# Editing a helical minibinder against a DUF3263 protein

A tryptophan, the second of an adjacent pair, is the most distinctive residue at this site on the DUF3263 domain-containing protein from Actinomycetes. The site also includes a leucine, a short loop, and several lysines and arginines.

Target sequence: MTASPADSSGRPVAPSTGALGERGTHLLDFERAWWKYAGSKDEGIREQFGMSTTRYYQALNALLDDPAAMAYDALLVKRLRRERDRRQRERSARRLQGR

Starting minibinder, 94 residues: SEEKEKVLKALDELEKIIAGLEETFEDILELDNEDKKKEAKITLKYVEEFEKEYLKVRKIVKENSDDEEIKKQFKKIAKEYDKLYDELKKILNQ

Predicted starting complex, target first:
Amino acid sequence: MTASPADSSGRPVAPSTGALGERGTHLLDFERAWWKYAGSKDEGIREQFGMSTTRYYQALNALLDDPAAMAYDALLVKRLRRERDRRQRERSARRLQGR
Amino acid sequence: SEEKEKVLKALDELEKIIAGLEETFEDILELDNEDKKKEAKITLKYVEEFEKEYLKVRKIVKENSDDEEIKKQFKKIAKEYDKLYDELKKILNQ
Repeated sequence: MTASPADSSGRPVAPSTGALGERGTHLLDFERAWWKYAGSKDEGIREQFGMSTTRYYQALNALLDDPAAMAYDALLVKRLRRERDRRQRERSARRLQGR
Repeated sequence: SEEKEKVLKALDELEKIIAGLEETFEDILELDNEDKKKEAKITLKYVEEFEKEYLKVRKIVKENSDDEEIKKQFKKIAKEYDKLYDELKKILNQ
């Protein structure tokens, strides 16, 4: 389907997301605006994906390195990569300061 | 109390949402003018949807108006929300 219109947000949709798949698209759409679907993120994760929070973030973090994710929504993926990197730096800093 | 912990958790989640939208706004500022306005319009729609959750929490905060921790955290969120909304509107009015 080459004539995909913009999604409900008006953003142009990247050409075919076959490599990203329905699961990957769903993960990114949920991250973009999860508050539309649930009163808490943890509840939304359970309802939308049937996953534990741990499993969810494992899947999301792996997806962030997929070029298809960047093609789907570059600004979102750039932000999520920064959040992942920041969390890694904070964990490392706490271990160095943990006495 | 259990009720206070739920309110503080809701406030923490709102703060994380706003922080993410602020990072998106910073990325928007680096786009050329046409793309900047397009992405600002999309982002403003998400801010307006966020507003619905923000107003629900605001009502709960008013019901707990004697709790200083809740009031302080909500005041910070309200300031960040107002600033983000205004900055996005400025881009759209250029």

Each design is compared with the reference, the best design up to that point. All structures and binding effects here are computed estimates, and only experiments could confirm them.

## A10→K

Binder A10 lies in helix 1 and has no contacts to assign, since the starting design cannot be placed reliably on the target. With lysine here, predicted binding is stronger, and this design becomes the reference. K10 only grazes G39 in the target's loop, a contact too light to explain the gain fully.

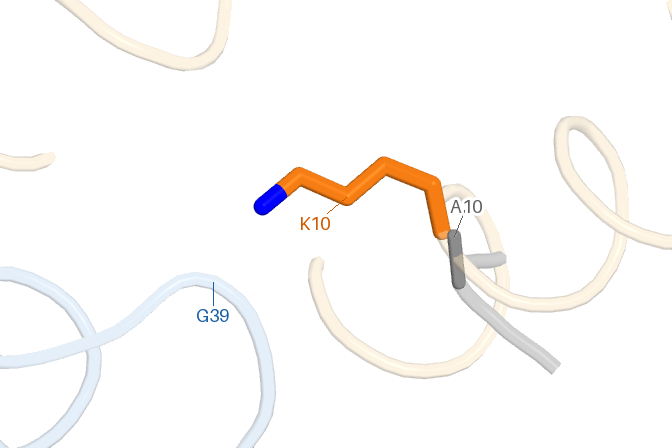
Binder edit A10→K near target G39, with the old side chain in gray, the new one in orange and the target in blue. The close-ups each come from a single predicted structure, whose polar contacts are dashed; the text goes by what most predictions agree on, which may be fewer bonds.

## T24→I, N33→D and Y46→D

In binder helix 1, T24 brushes target L75 and R79. In helix 2, N33 has no lasting contact, while Y46 hydrogen-bonds to target R32 and rests against R32 and A33. Together the edits leave predicted affinity about the same, and none is kept.

I24 settles against target L75 and R79. D46 forms a salt bridge with target R32, touches A33 and makes a backbone hydrogen bond to W35. However, binder G20 loses its backbone hydrogen bond to target R79, so gains and losses may cancel.

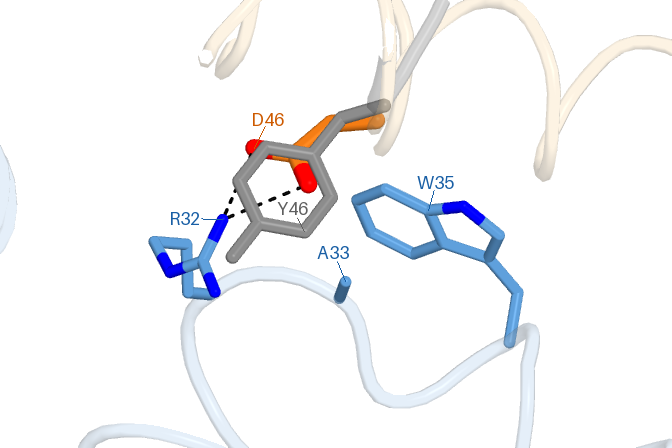
Binder edit Y46→D with target R32, A33 and W35.

## T43→A

Binder T43, in helix 2, makes no consistent contact with the target. The alanine design is predicted to bind more weakly, so threonine stays. A43 makes no consistent contact either, leaving the loss unexplained.

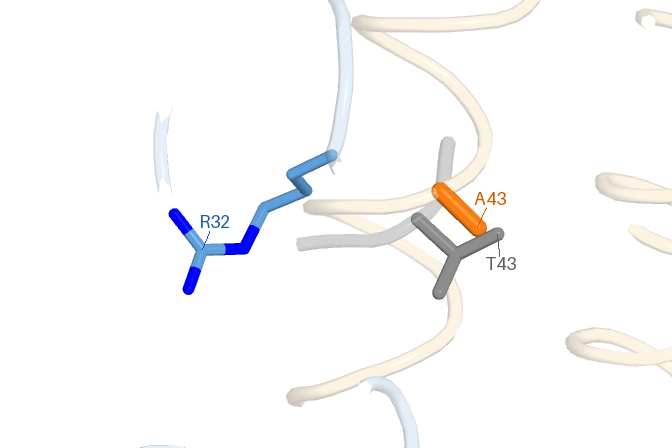
Binder edit T43→A with target R32.

## E23→F

From binder helix 1, E23 lies against target R79 and forms salt bridges with R82 and R86. Predicted affinity falls sharply with phenylalanine, and the edit is dropped. The binder no longer has a dependable placement. A carboxylate complements these clustered arginines, and an uncharged ring probably cannot replace that attraction.

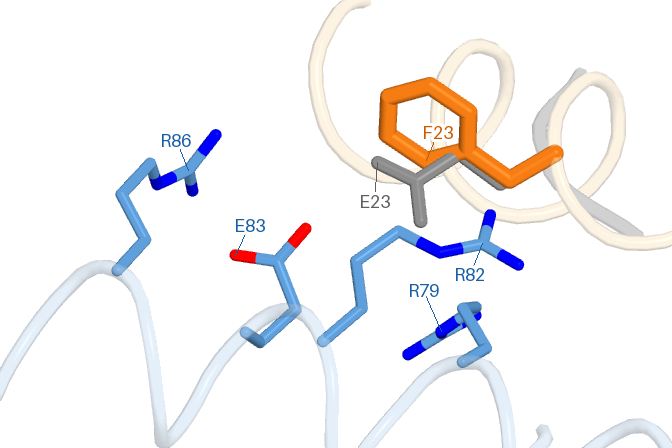
Binder edit E23→F with target R79, R82, E83 and R86.

## I17→V, Y46→E and L88→I

Binder I17, in helix 1, sits against the target's tryptophans, W34 and W35. Binder Y46 engages target R32 and A33, and L88 in helix 3 has no regular partner on the target. The combination is predicted to bind more tightly, and all three edits enter the reference.

The smaller V17 still reaches both tryptophans, while E46 trades the tyrosine's contacts for a salt bridge with target K36. That charge pair is a plausible contributor, but no edit is tested alone, so none can take the credit.

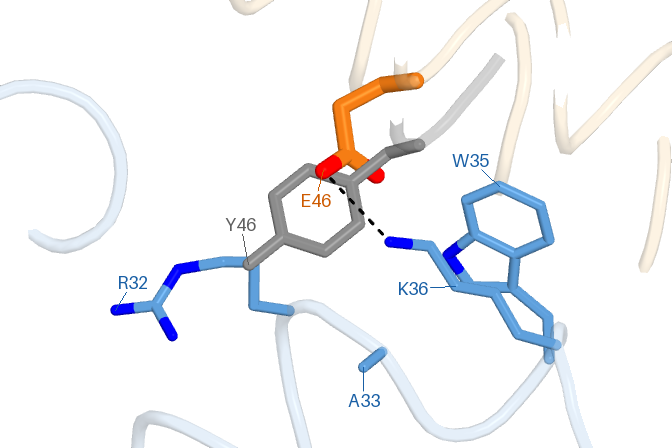
Binder edit Y46→E with target R32, A33, W35 and K36.

## V17→M, E49→W and F50→I

These binder positions surround target W35. V17 touches it and W34, while from helix 2, E49 lies along W35 and K36, and F50 meets W35. Predicted binding is far weaker, so the reference stands. No trustworthy arrangement of the complex emerges. Larger side chains at 17 and 49 may crowd the tryptophan, and losing the ring at 50 may remove support, but these effects cannot be separated.

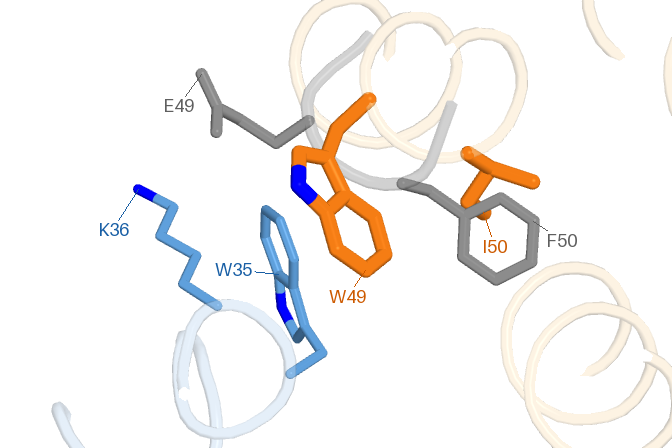
Binder edits E49→W and F50→I with target W35 and K36.

## Y54→L

Y54, in binder helix 2, has no persistent target contact. Leucine is predicted to weaken binding and is not kept. L54 also lacks such contact, yet the binder docks differently. Perhaps the tyrosine helps hold the helices in register, though the contacts do not establish this.

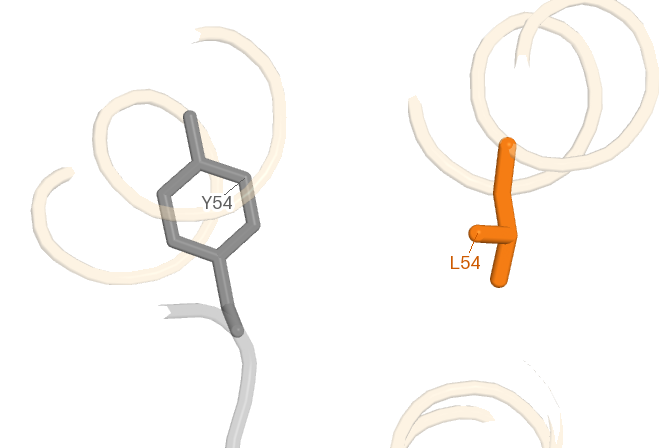
Binder edit Y54→L, with the old binder laid onto the new pose and no target residue close enough to draw.

## D27→Q

Binder D27, one helical turn beyond E23, forms a salt bridge with target R82. The glutamine design is predicted to bind much worse, and aspartate remains. The binder's position on the target becomes uncertain. Glutamine can hydrogen-bond but is longer and neutral, which suggests that polarity alone is insufficient here.

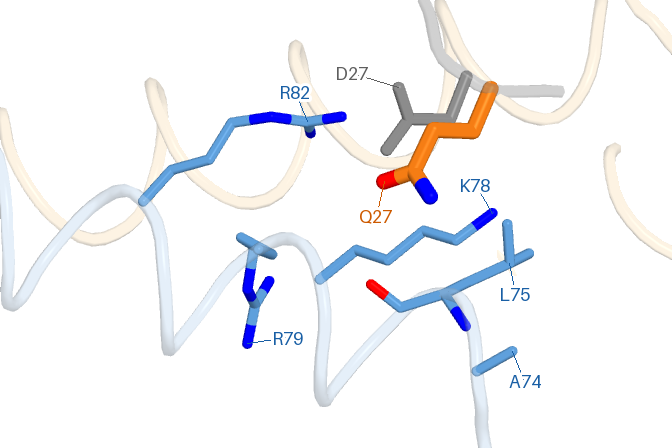
Binder edit D27→Q with target A74, L75, K78, R79 and R82.

## V57→A

V57 sits in binder helix 2 without a stable target contact. Predicted affinity rises with alanine, making this the reference. A57 stays off the interface too, but binder K10 now hydrogen-bonds to the backbone of target G39. Alanine is smaller and favors helices more than valine does, so it may let the bundle settle into a better fit.

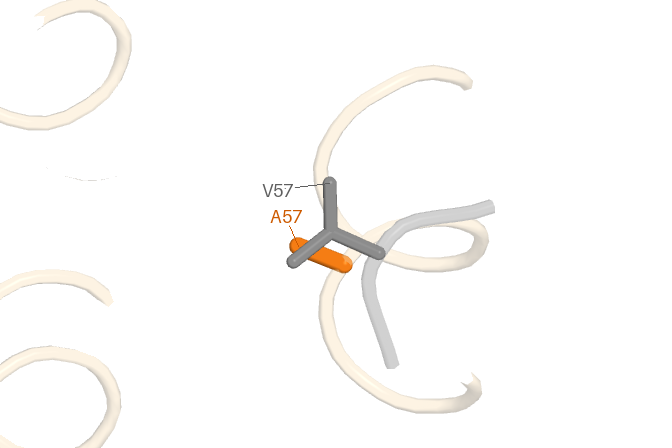
Binder edit V57→A, with no target residue near enough to show.

## E5→K

Binder E5, early in helix 1, has no steady partner on the target. Reversing its charge leaves predicted binding essentially unchanged, and the reference keeps E5. K5 finds no partner either, so charge probably matters little at this distance from the site.

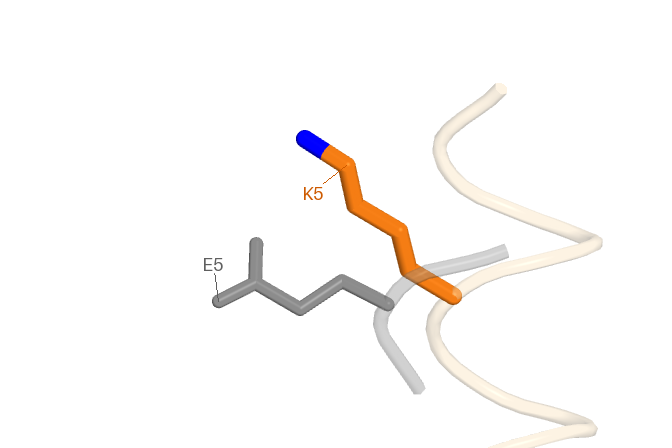
Binder edit E5→K, with no target residue within drawing range.

## E39→I

In binder helix 2, E39 rests against target L75. Isoleucine is predicted to weaken binding greatly and is discarded. I39 still touches L75, but binder E13 loses contact with target S40, and binder V17 with target W34. A hydrophobic residue looks like a natural match for leucine, yet its branched shape may shift the binder and disturb distant packing.

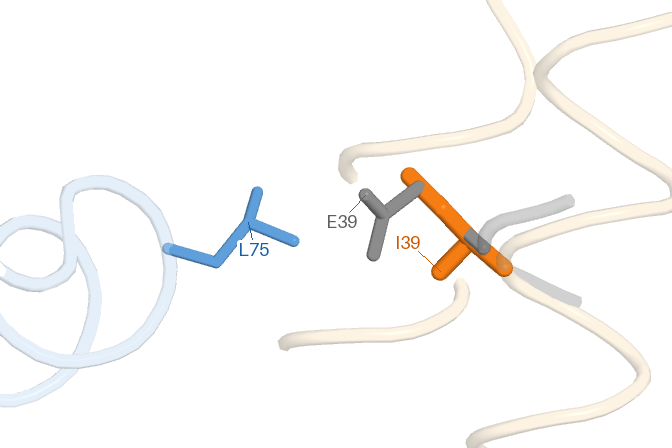
Binder edit E39→I with target L75.

## V17→A

Binder V17 contacts both W34 and W35 of the target. With alanine, the design is predicted to bind worse, so valine is retained. A17 reaches only W35, and binder K10 loses its hydrogen bond to target G39. A methyl group seems too small to span the tryptophans as valine and isoleucine do.

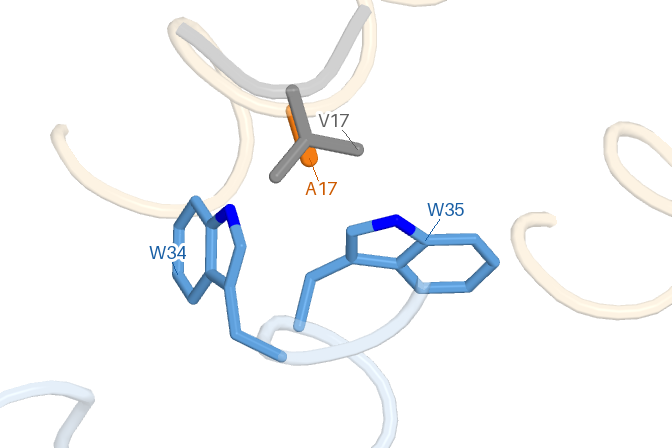
Binder edit V17→A with target W34 and W35.

## I91→F

I91, near the end of binder helix 3, makes no sustained target contact. Phenylalanine is predicted to strengthen binding and joins the reference. F91 also stays clear of the target, so the contacts offer no explanation. Better packing within the binder is one possibility.

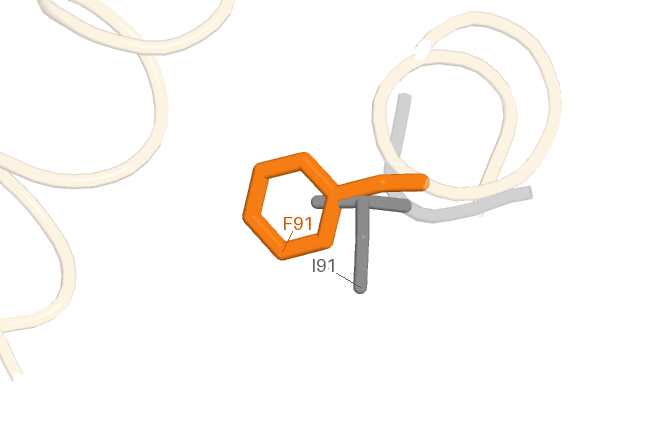
Binder edit I91→F, with no target residue close enough to appear.

## T24→L

In the current reference, binder T24 hydrogen-bonds to target R79. Predicted affinity falls with leucine, and T24 stays. L24 leans on target L75 instead, while binder D27 gains packing and a salt bridge with target K78.

The lost hydrogen bond may outweigh these additions. That would fit the earlier tolerance of isoleucine, which came with other edits and replaced a threonine that only brushed R79.

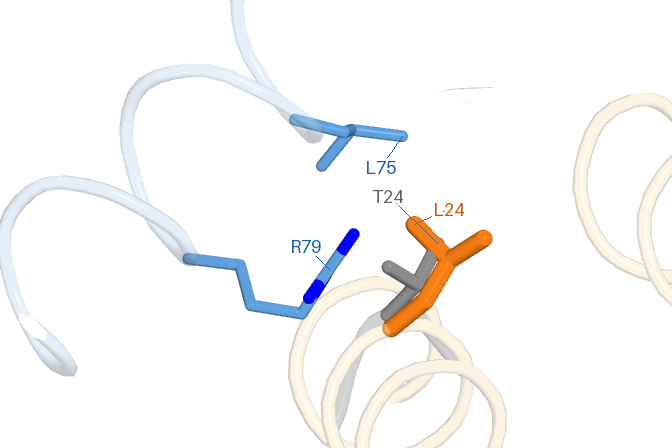
Binder edit T24→L with target L75 and R79.

## E51→K

Binder E51, in helix 2, does not engage the target consistently. The lysine design is predicted to bind about as well as the reference and is not adopted. K51 is likewise unengaged, presumably because this position points away from the site, unlike its neighbor F50.

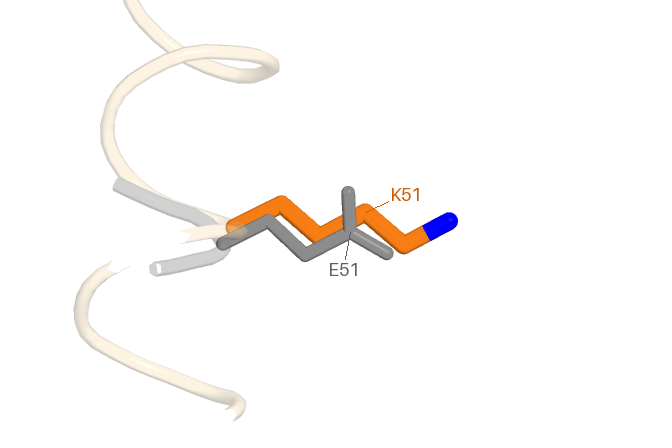
Binder edit E51→K, with no target residue nearby to draw.

## K10→N, D27→Y and E46→R

Binder K10 hydrogen-bonds to the backbone of target G39, while D27 and E46 form salt bridges with target R82 and K36, respectively. This design is predicted to bind far more weakly, and none of its edits is carried forward.

The binder adopts a different pose. N10 lies against target W35 and hydrogen-bonds to its backbone, Y27 only skims target R82, and R46 has no lasting contact. Removing acids that face basic residues is a likely cause, consistent with D27→Q, although each edit's share is unknown.

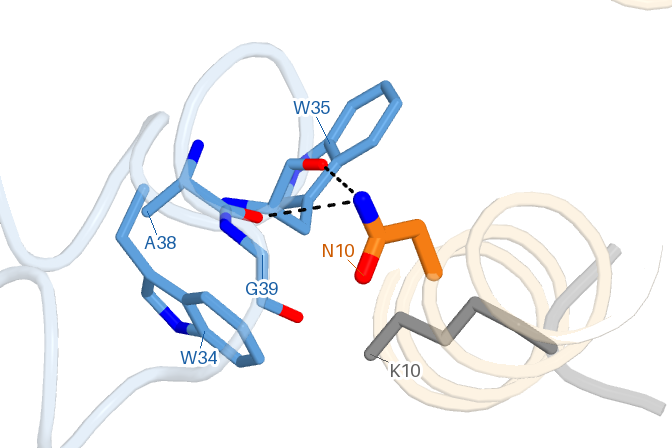
Binder edit K10→N with target W34, W35, A38 and G39, the old binder laid onto the new pose.

## A10→K, I17→V, Y46→E, V57→A, L88→I and I91→F together

The best design overall is the reference established by I91→F, which carries these six edits. It is predicted to bind far more tightly than the starting design, and its interface is modelled with confidence.

Final sequence: SEEKEKVLKKLDELEKVIAGLEETFEDILELDNEDKKKEAKITLKEVEEFEKEYLKARKIVKENSDDEEIKKQFKKIAKEYDKLYDEIKKFLNQ

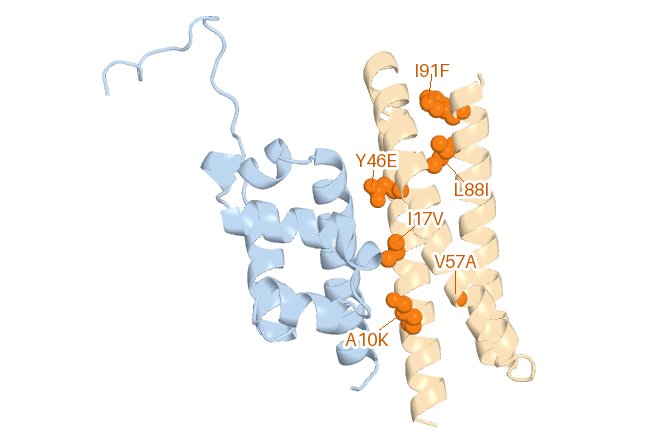
The whole final complex, with the target in pale blue, the binder in pale orange and side chains that differ from the start as orange spheres.

## What this target wants from a binder

The predictions favor acids facing the target's basic residues: binder E23 with R82 and R86, D27 with R82 and, less certainly, E46 with K36. Around the target's tryptophans, they favor a medium-sized, branched hydrophobic residue at binder position 17, with E49 and F50 against W35.

Polar contacts extend the modelled interface. Binder K10 and T24 hydrogen-bond to target G39 and R79, respectively, while the unedited K9 and E13 reach target D42 and the K41 backbone. Binder I28 and E39 cover target L75.

The predictions disfavor neutralizing binder position 23 or 27, shrinking 17 to alanine, reshaping the tryptophans' partners all at once, and placing leucine at 24 or isoleucine at 39. Away from the interface, they favor keeping T43 and Y54 and adopting A57 and F91, so even positions without a target contact deserve testing.